Interviewer: The target is bacterial DNA polymerase subunit beta, possibly just one domain of it: MSRTFRDLSEEEIKKYREALVKREKERKKAVERRFHKAWDLVRKMSKILHEKYHAKEVIVFGSMIDLSCFNEWSDIDIAIVGIPDDLYFKAVAEILSMSEDFDIDIVDVESCSESLKKVIMEKGIRI

The starting nanobody, numbered sequentially along the chain, is: QVQLVESGGGLVQPGRSLRLSCAASGYSNRIVIMAWYRQAPGKQRELVASIITDGSAYYADSVKGRFTISRDNGKNTVYLQMNSLKPEDTAVYYCNVNFSNYWGQGTQVTVSS

Predicted structure:
């Protein structure tokens, strides 16, 4: 049975406020865990891209470069350089299969827009 | 030149503690994550703990409750406090920045009676 705001006692209002603070604290912890999980997954992706698919560079960009920009819906954004043409789509398919918890955006630096390339090269973190 | 210098390893008895440190220099990118890995003889290097810039830390299940990672952002230095050491913790320990492919020489930790 739910109550309207007008029916709540001062003690009940305090209890609801405390529950909201607790939920926000738990949400922040979940975001931090998701951030670490995203970076751990990218570490595994980078190893495969470099070693199996011969990538010259793997670059993390987007919200992953700063926890303050990262939330519970944030994607994994990676850019790659130098995978041989005949291996590229196989590499992308393997990387996309590695997680269902994240949307993975994979960018080929050599064929992306000039504005996106500039962001990747200026702000990205090479791994 | 990127340099990662690990220190603080040694030979200790089971149940004792060690504190590792690692200073990173020459790294041109922003350091978002610092981490400790370890590699036992004949095994692959494995992630032990990681820590982000705000101090939030994550641990492998095998070390949870026994190890504590910390960092000094002003010195680009990461630490690993290792308590209640077990023979299974015997390994060369390496620090890492941003999960990059840069590695130092590591520091040996040996836990034996």
């Amino acid at each position: 049975m739910s109550r309207t705001f007008r029916d709540l006692s001062e003690e009940e209002i305090k209890k609801y406020r405390e529950a909201l603070v607790k939920r926000e604290k738990e949400r922040k912890k979940a975001v931090e865990r998701r951030f670490h999980k995203a970076w751990d997954l990218v570490r595994k992706m980078s190893k495969i891209l470099h070693e199996k698919y011969h990538a010259k560079e793997v670059i993390v960009f987007g919200s992953m470069i700063d926890l303050s920009c990262f939330n519970e819906w944030s994607d994994i954004d990676i850019a790659i350089v130098g995978i041989p043409d005949d291996l590229y789509f196989k590499a992308v398919a393997e990387i996309l299969s590695m997680s269902e918890d994240f949307d993975i955006d994979i960018v080929d630096v050599e064929s992306c827009s000039e504005s996106l390339k500039k962001v990747i090269m200026e702000k990205g973190i090479r791994i | 030149q990127v340099q990662l210098v690990e220190s603080g390893g040694g030979l200790v008895q089971p149940g004792r503690s060690l504190r590792l440190s690692c200073a990173a220099s020459g790294y041109s990118n922003r350091i978002v994550i610092m981490a400790w890995y370890r590699q036992a003889p004949g095994k692959q290097r494995e992630l032990v703990a990681s820590i982000i810039t705000d101090g939030s830390a994550y641990y492998a299940d095998s070390v949870k409750g026994r190890f504590t990672i910390s960092r000094d952002n002003g010195k680009n230095t990461v630490y690993l406090q290792m308590n209640s050491l077990k023979p299974e913790d015997t390994a060369v320990y390496y620090c890492n920045v941003n999960f990059s492919n840069y590695w130092g020489q590591g520091t040996q930790v040996t836990v034996s009676s």

Designer: Every structure and every effect on binding here is a computational prediction, not a measurement.

Interviewer: What happens in the first round, with p.Ile52Gly?

Designer: The binder's Ile52, in CDR2, rests against target Phe35, His36 and Leu67. With glycine, predicted binding is greatly reduced, and no reliable pose emerges. Removing the side chain probably empties a hydrophobic contact.

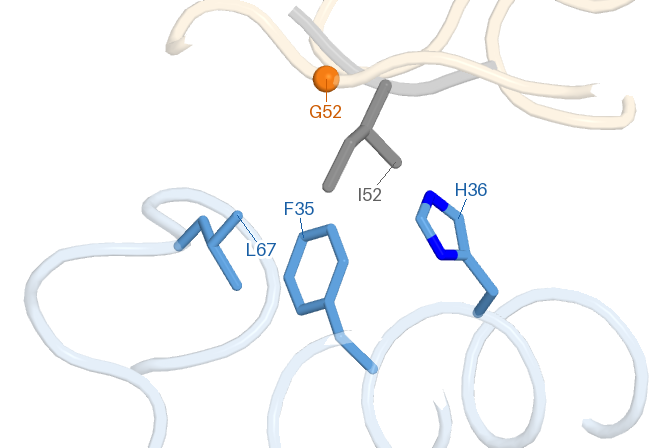
Binder p.Ile52Gly beside target Phe35, His36 and Leu67, with the old side chain gray, the new residue orange and the target blue. Throughout, dashed lines are the polar contacts of just the one model drawn; the discussion ignores those that don't recur across predictions.

Interviewer: And p.Ile33Trp, in CDR1?

Designer: Ile33 lies against the target's Trp39. The variant is a much poorer predicted binder, with no dependable placement. A bulky indole may not fit there.

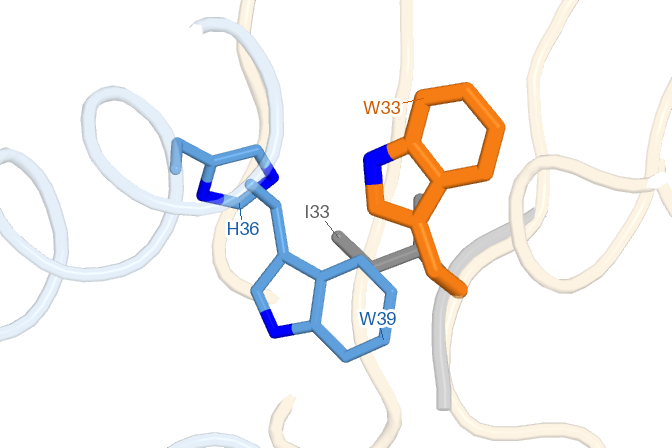
Binder p.Ile33Trp, overlaid on the parent pose, with target His36 and Trp39.

Interviewer: What about p.Asn98Val?

Designer: Asn98, in CDR3, touches target Ile125. Valine scores far below the parent sequence, and its pose is uncertain. Despite the hydrophobic neighbor, asparagine's shape or polar amide may matter.

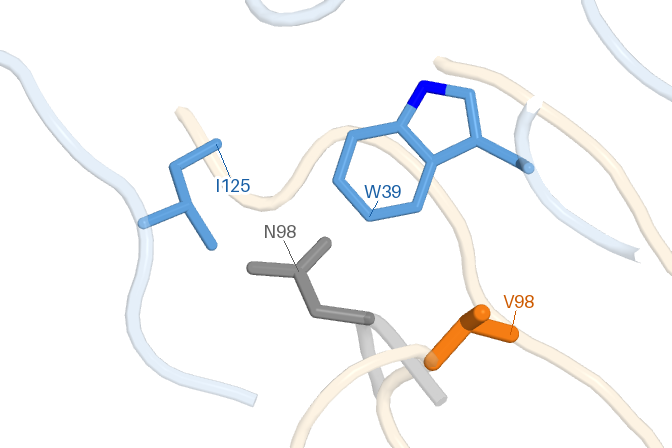
Binder p.Asn98Val, overlaid on the parent pose, with target Trp39 and Ile125.

Interviewer: How does p.Ile33Met fare?

Designer: It replaces the same isoleucine next to target Trp39. The modelled interaction gets weaker, again without a trustworthy pose. Together with tryptophan, this suggests the site prefers a compact, branched side chain.

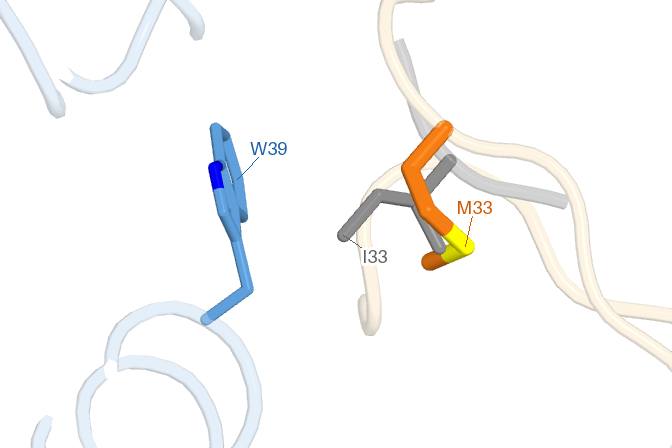
Binder p.Ile33Met beside target Trp39.

Interviewer: Next is p.Ser56Leu, in CDR2.

Designer: Ser56 touches and hydrogen-bonds to target Glu32. The variant is expected to be a much stronger binder and becomes the parent sequence. Leucine gives up that bond but lies along target Glu32, Arg33 and His36, while binder Asn29 gains contact with target Ile125. Even charged residues have nonpolar stems, and covering them probably outweighs one exposed hydrogen bond.

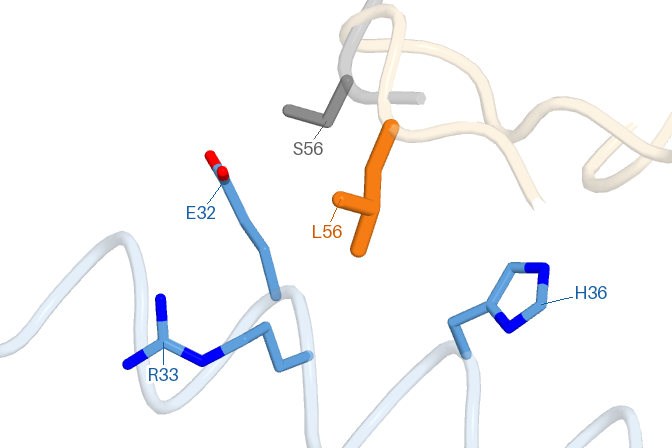
Binder p.Ser56Leu with target Glu32, Arg33 and His36.

Interviewer: What does p.Tyr58Glu do on that background?

Designer: Tyr58, also in CDR2, leans on target His36. Predicted binding is improved, so this mutation is carried forward too. Glutamate keeps the contact, binder Ile33 now reaches His36 as well, and Asn29 loses its touch on target Ile125. A slimmer, polar partner may suit the histidine, although no new hydrogen bond or salt bridge appears.

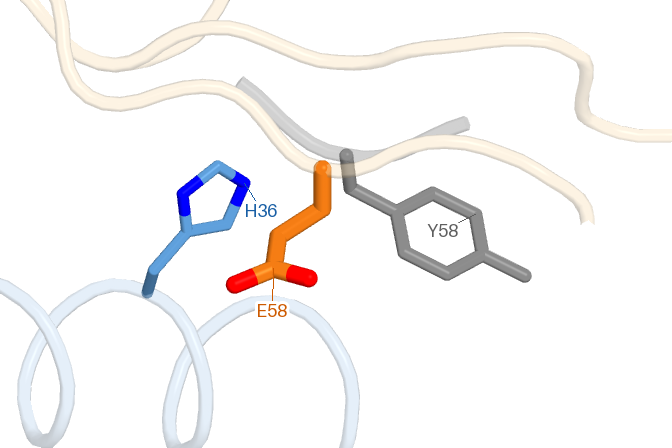
Binder p.Tyr58Glu beside target His36.

Interviewer: What about p.Ile52Val?

Designer: In the current parent sequence, Ile52 contacts target Phe35 and His36. Valine makes a poorer predicted binder. It keeps both partners, but binder Ile33 loses His36. Being one carbon shorter, it presumably fills the space less well.

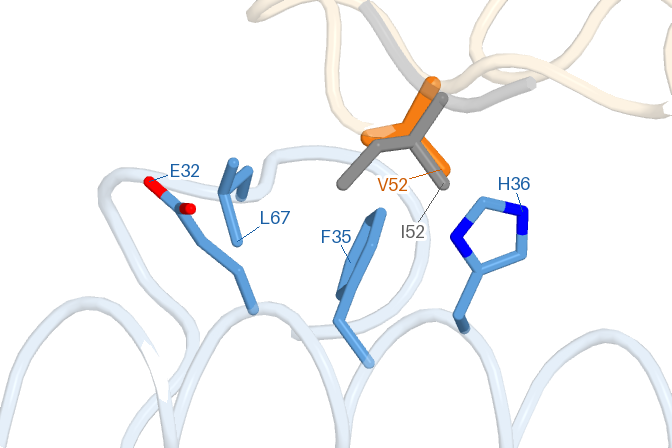
Binder p.Ile52Val with target Glu32, Phe35, His36 and Leu67.

Interviewer: And p.Phe99Ile, in CDR3?

Designer: Phe99 sits against target Trp39 and Arg43. The modelled interaction gets much weaker. Isoleucine retains both and adds target Ile127. Elsewhere, binder Val32 meets target Ile125 and binder Tyr37 hydrogen-bonds to Arg43, while Ile33 loses His36. Those contacts don't explain the drop, but a flat aromatic ring may suit tryptophan and arginine better.

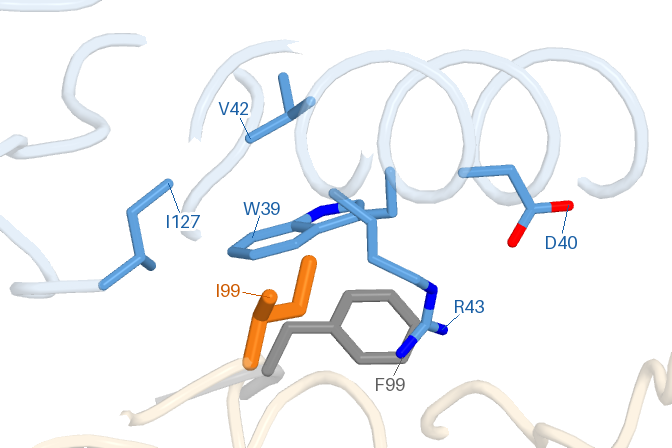
Binder p.Phe99Ile with target Trp39, Asp40, Val42, Arg43 and Ile127.

Interviewer: How about p.Asn98Lys?

Designer: This again replaces the asparagine touching target Ile125. Predicted binding falls sharply, and the nanobody has no clear placement. Since neutral valine also scores poorly, charge alone is an unlikely explanation.

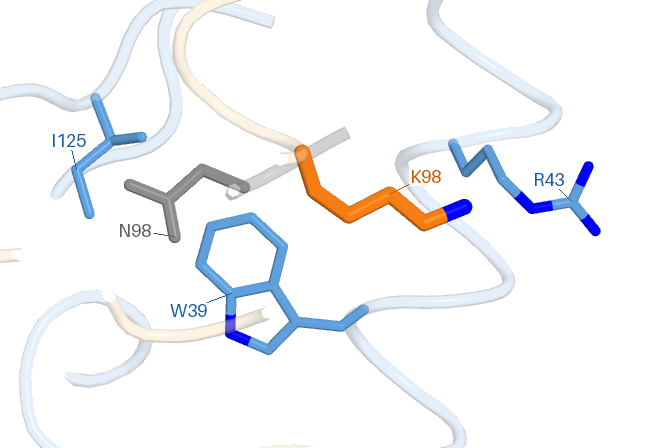
Binder p.Asn98Lys, overlaid on the parent pose, with target Trp39, Arg43 and Ile125.

Interviewer: What comes of p.Phe99Pro?

Designer: Proline replaces the ring that meets target Trp39 and Arg43. The variant is expected to be a far weaker binder, and its pose is unresolved. Like isoleucine, proline lacks an aromatic face, and it may also distort CDR3.

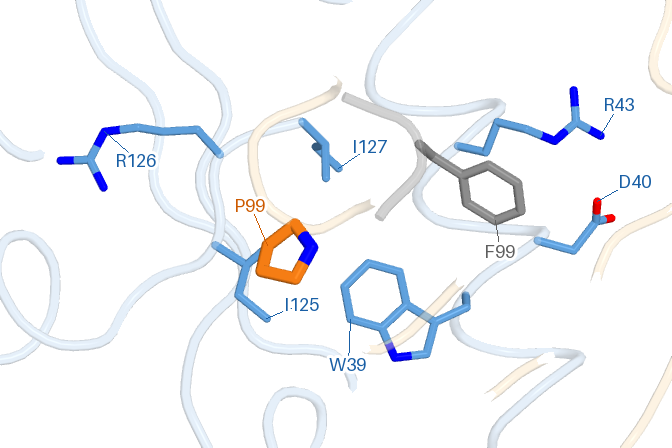
Binder p.Phe99Pro, overlaid on the parent pose, with target Trp39, Asp40, Arg43, Ile125, Arg126 and Ile127.

Interviewer: And p.Asn98Met?

Designer: Once more, the starting point is asparagine against target Ile125. Methionine scores far below the parent sequence. The nanobody shifts, bringing Met98 to target Phe35 and Trp39. Binder Asn29 loses its hydrogen bond to the target's Gly124 backbone, binder Arg30 its salt bridge to Asp66, and binder Val32 its contact with Trp39. All three replacements suggest that asparagine's particular size and polarity help hold the arrangement.

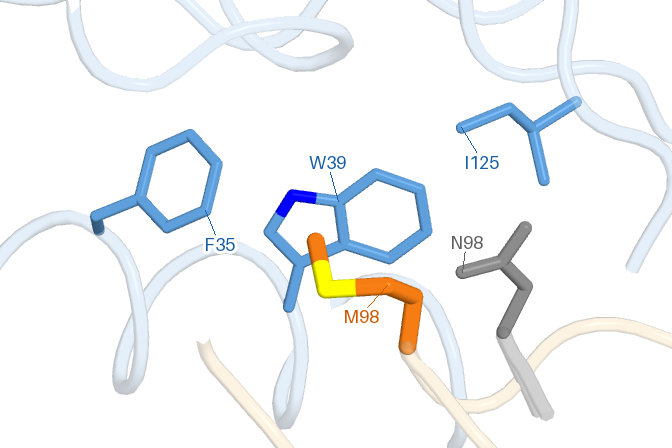
Binder p.Asn98Met with target Phe35, Trp39 and Ile125.

Interviewer: What happens with p.Asn29Gly, in CDR1?

Designer: Asn29 makes that hydrogen bond to the backbone of target Gly124. Predicted binding is essentially unchanged, and the parent sequence stays. Glycine has no lasting target contact, and binder Ile33 loses His36, so both interactions seem dispensable.

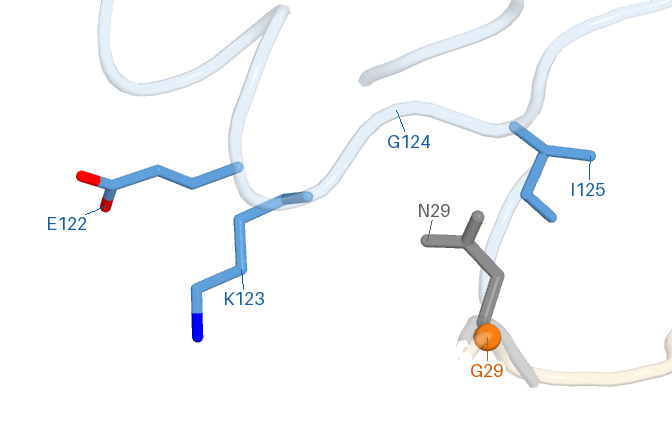
Binder p.Asn29Gly with target Glu122, Lys123, Gly124 and Ile125.

Interviewer: And p.Ile51Leu?

Designer: Ile51, in CDR2, only grazes target His36. Leucine gives a poorer predicted binder. It makes no consistent target contact, though binder Val32 gains Ile125. The contacts explain little here, and isoleucine may instead support the shape of CDR2.

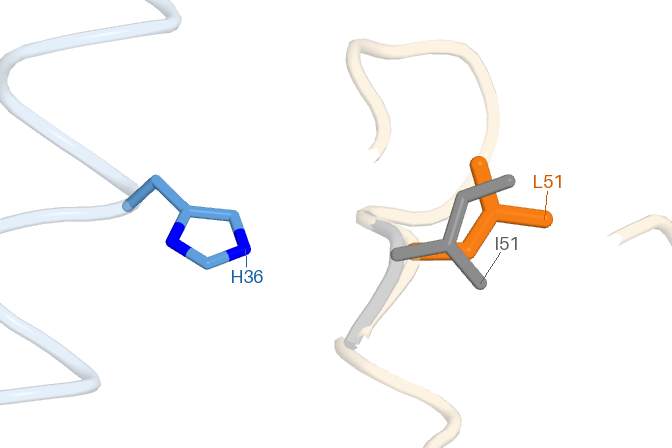
Binder p.Ile51Leu near target His36.

Interviewer: What about p.Leu56Ile?

Designer: In the parent sequence, Leu56 covers target Glu32 and Arg33. The modelled interaction is about as strong as before, and leucine is retained. Isoleucine keeps Glu32, loses Arg33 and forms a backbone hydrogen bond with target His36. Either aliphatic shape seems to serve.

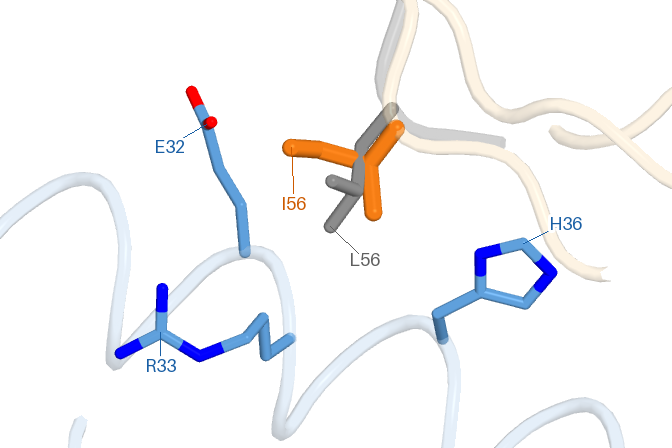
Binder p.Leu56Ile with target Glu32, Arg33 and His36.

Interviewer: How does p.Ile52Arg fare?

Designer: It swaps out the isoleucine against target Phe35 and His36. Predicted binding is greatly reduced, with no credible pose. Alongside glycine and valine, this points to a site needing a hydrophobic group of about isoleucine's size.

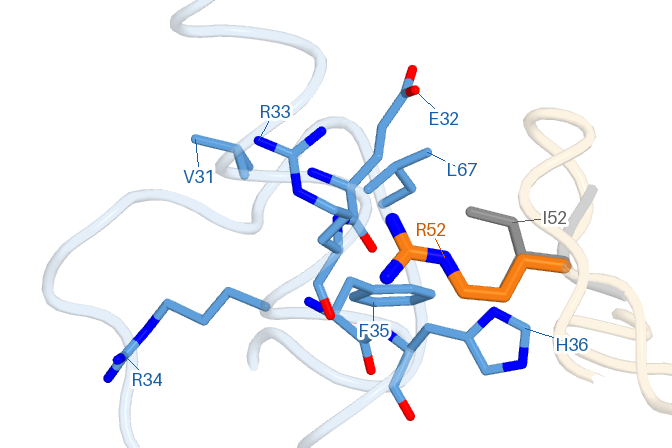
Binder p.Ile52Arg, overlaid on the parent pose, with target Val31 through His36 and Leu67.

Interviewer: And p.Ser100Lys, in CDR3?

Designer: Ser100 just brushes target Arg126 and Ile127. The variant is expected to be a much weaker binder. Lysine settles against Ile127 and binder Val32 gains Ile125, while Ile33 loses His36. A positive charge near Arg126 could be unfavorable, though the contacts don't establish that.

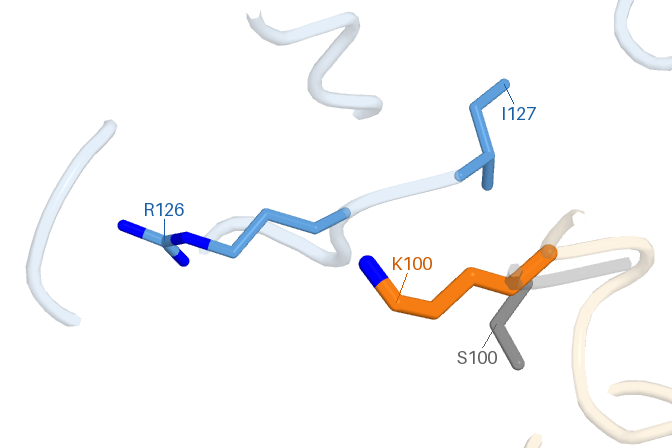
Binder p.Ser100Lys with target Arg126 and Ile127.

Interviewer: What does p.Asp54Ser do?

Designer: Asp54, in CDR2, has no stable target contact in the parent sequence, though in the starting design it lies near the like-charged target Glu32. The modelled interaction gets stronger, and the mutation is kept. Serine touches and hydrogen-bonds to Glu32, and binder Val32 gains target Ile125. It probably replaces repulsion with a suitable hydrogen-bond donor.

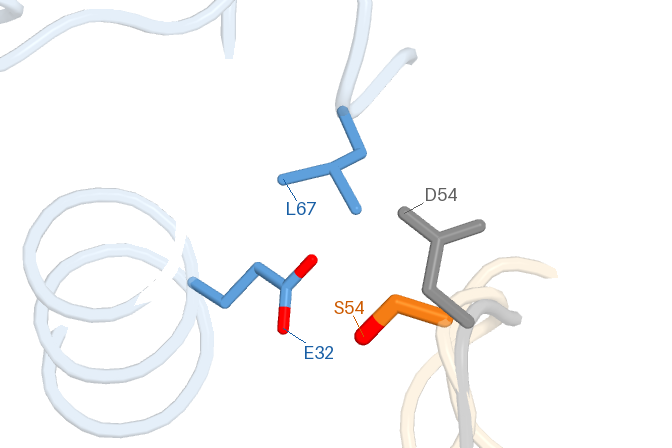
Binder p.Asp54Ser with target Glu32 and Leu67.

Interviewer: Which design is best overall?

Designer: The one carrying p.Asp54Ser/p.Ser56Leu/p.Tyr58Glu, all in CDR2. It is a far better predicted binder than the start, with a confidently modelled interface. Its sequence is: QVQLVESGGGLVQPGRSLRLSCAASGYSNRIVIMAWYRQAPGKQRELVASIITSGLAEYADSVKGRFTISRDNGKNTVYLQMNSLKPEDTAVYYCNVNFSNYWGQGTQVTVSS

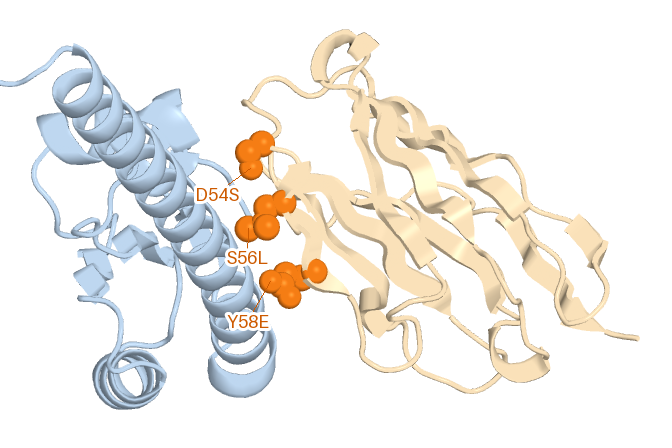
The final complex, with the target pale blue, the binder pale orange and side chains that differ from the start as orange spheres.

Interviewer: So what does this target want from a binder?

Designer: The predictions favor close coverage of the target helix running from Glu32 to Arg43, plus contact with the loop at Ile125. On the binder, that means isoleucine at 52 against Phe35 and His36, isoleucine at 33 against Trp39, aromatic Phe99 against Trp39 and Arg43, and asparagine at 98 beside Ile125. Binder Val32 and the salt bridge from Arg30 to target Asp66 also feature, although no mutation tests them.

Around target Glu32 and His36, the predictions favor a small neutral donor at binder position 54, leucine or isoleucine at 56, and glutamate over tyrosine at 58. They disfavor an acid at 54, longer side chains at 33, smaller or charged ones at 52, leucine at 51, lysine at 100, and every replacement tried at 98 and 99. Extra contacts alone do not promise better predicted binding.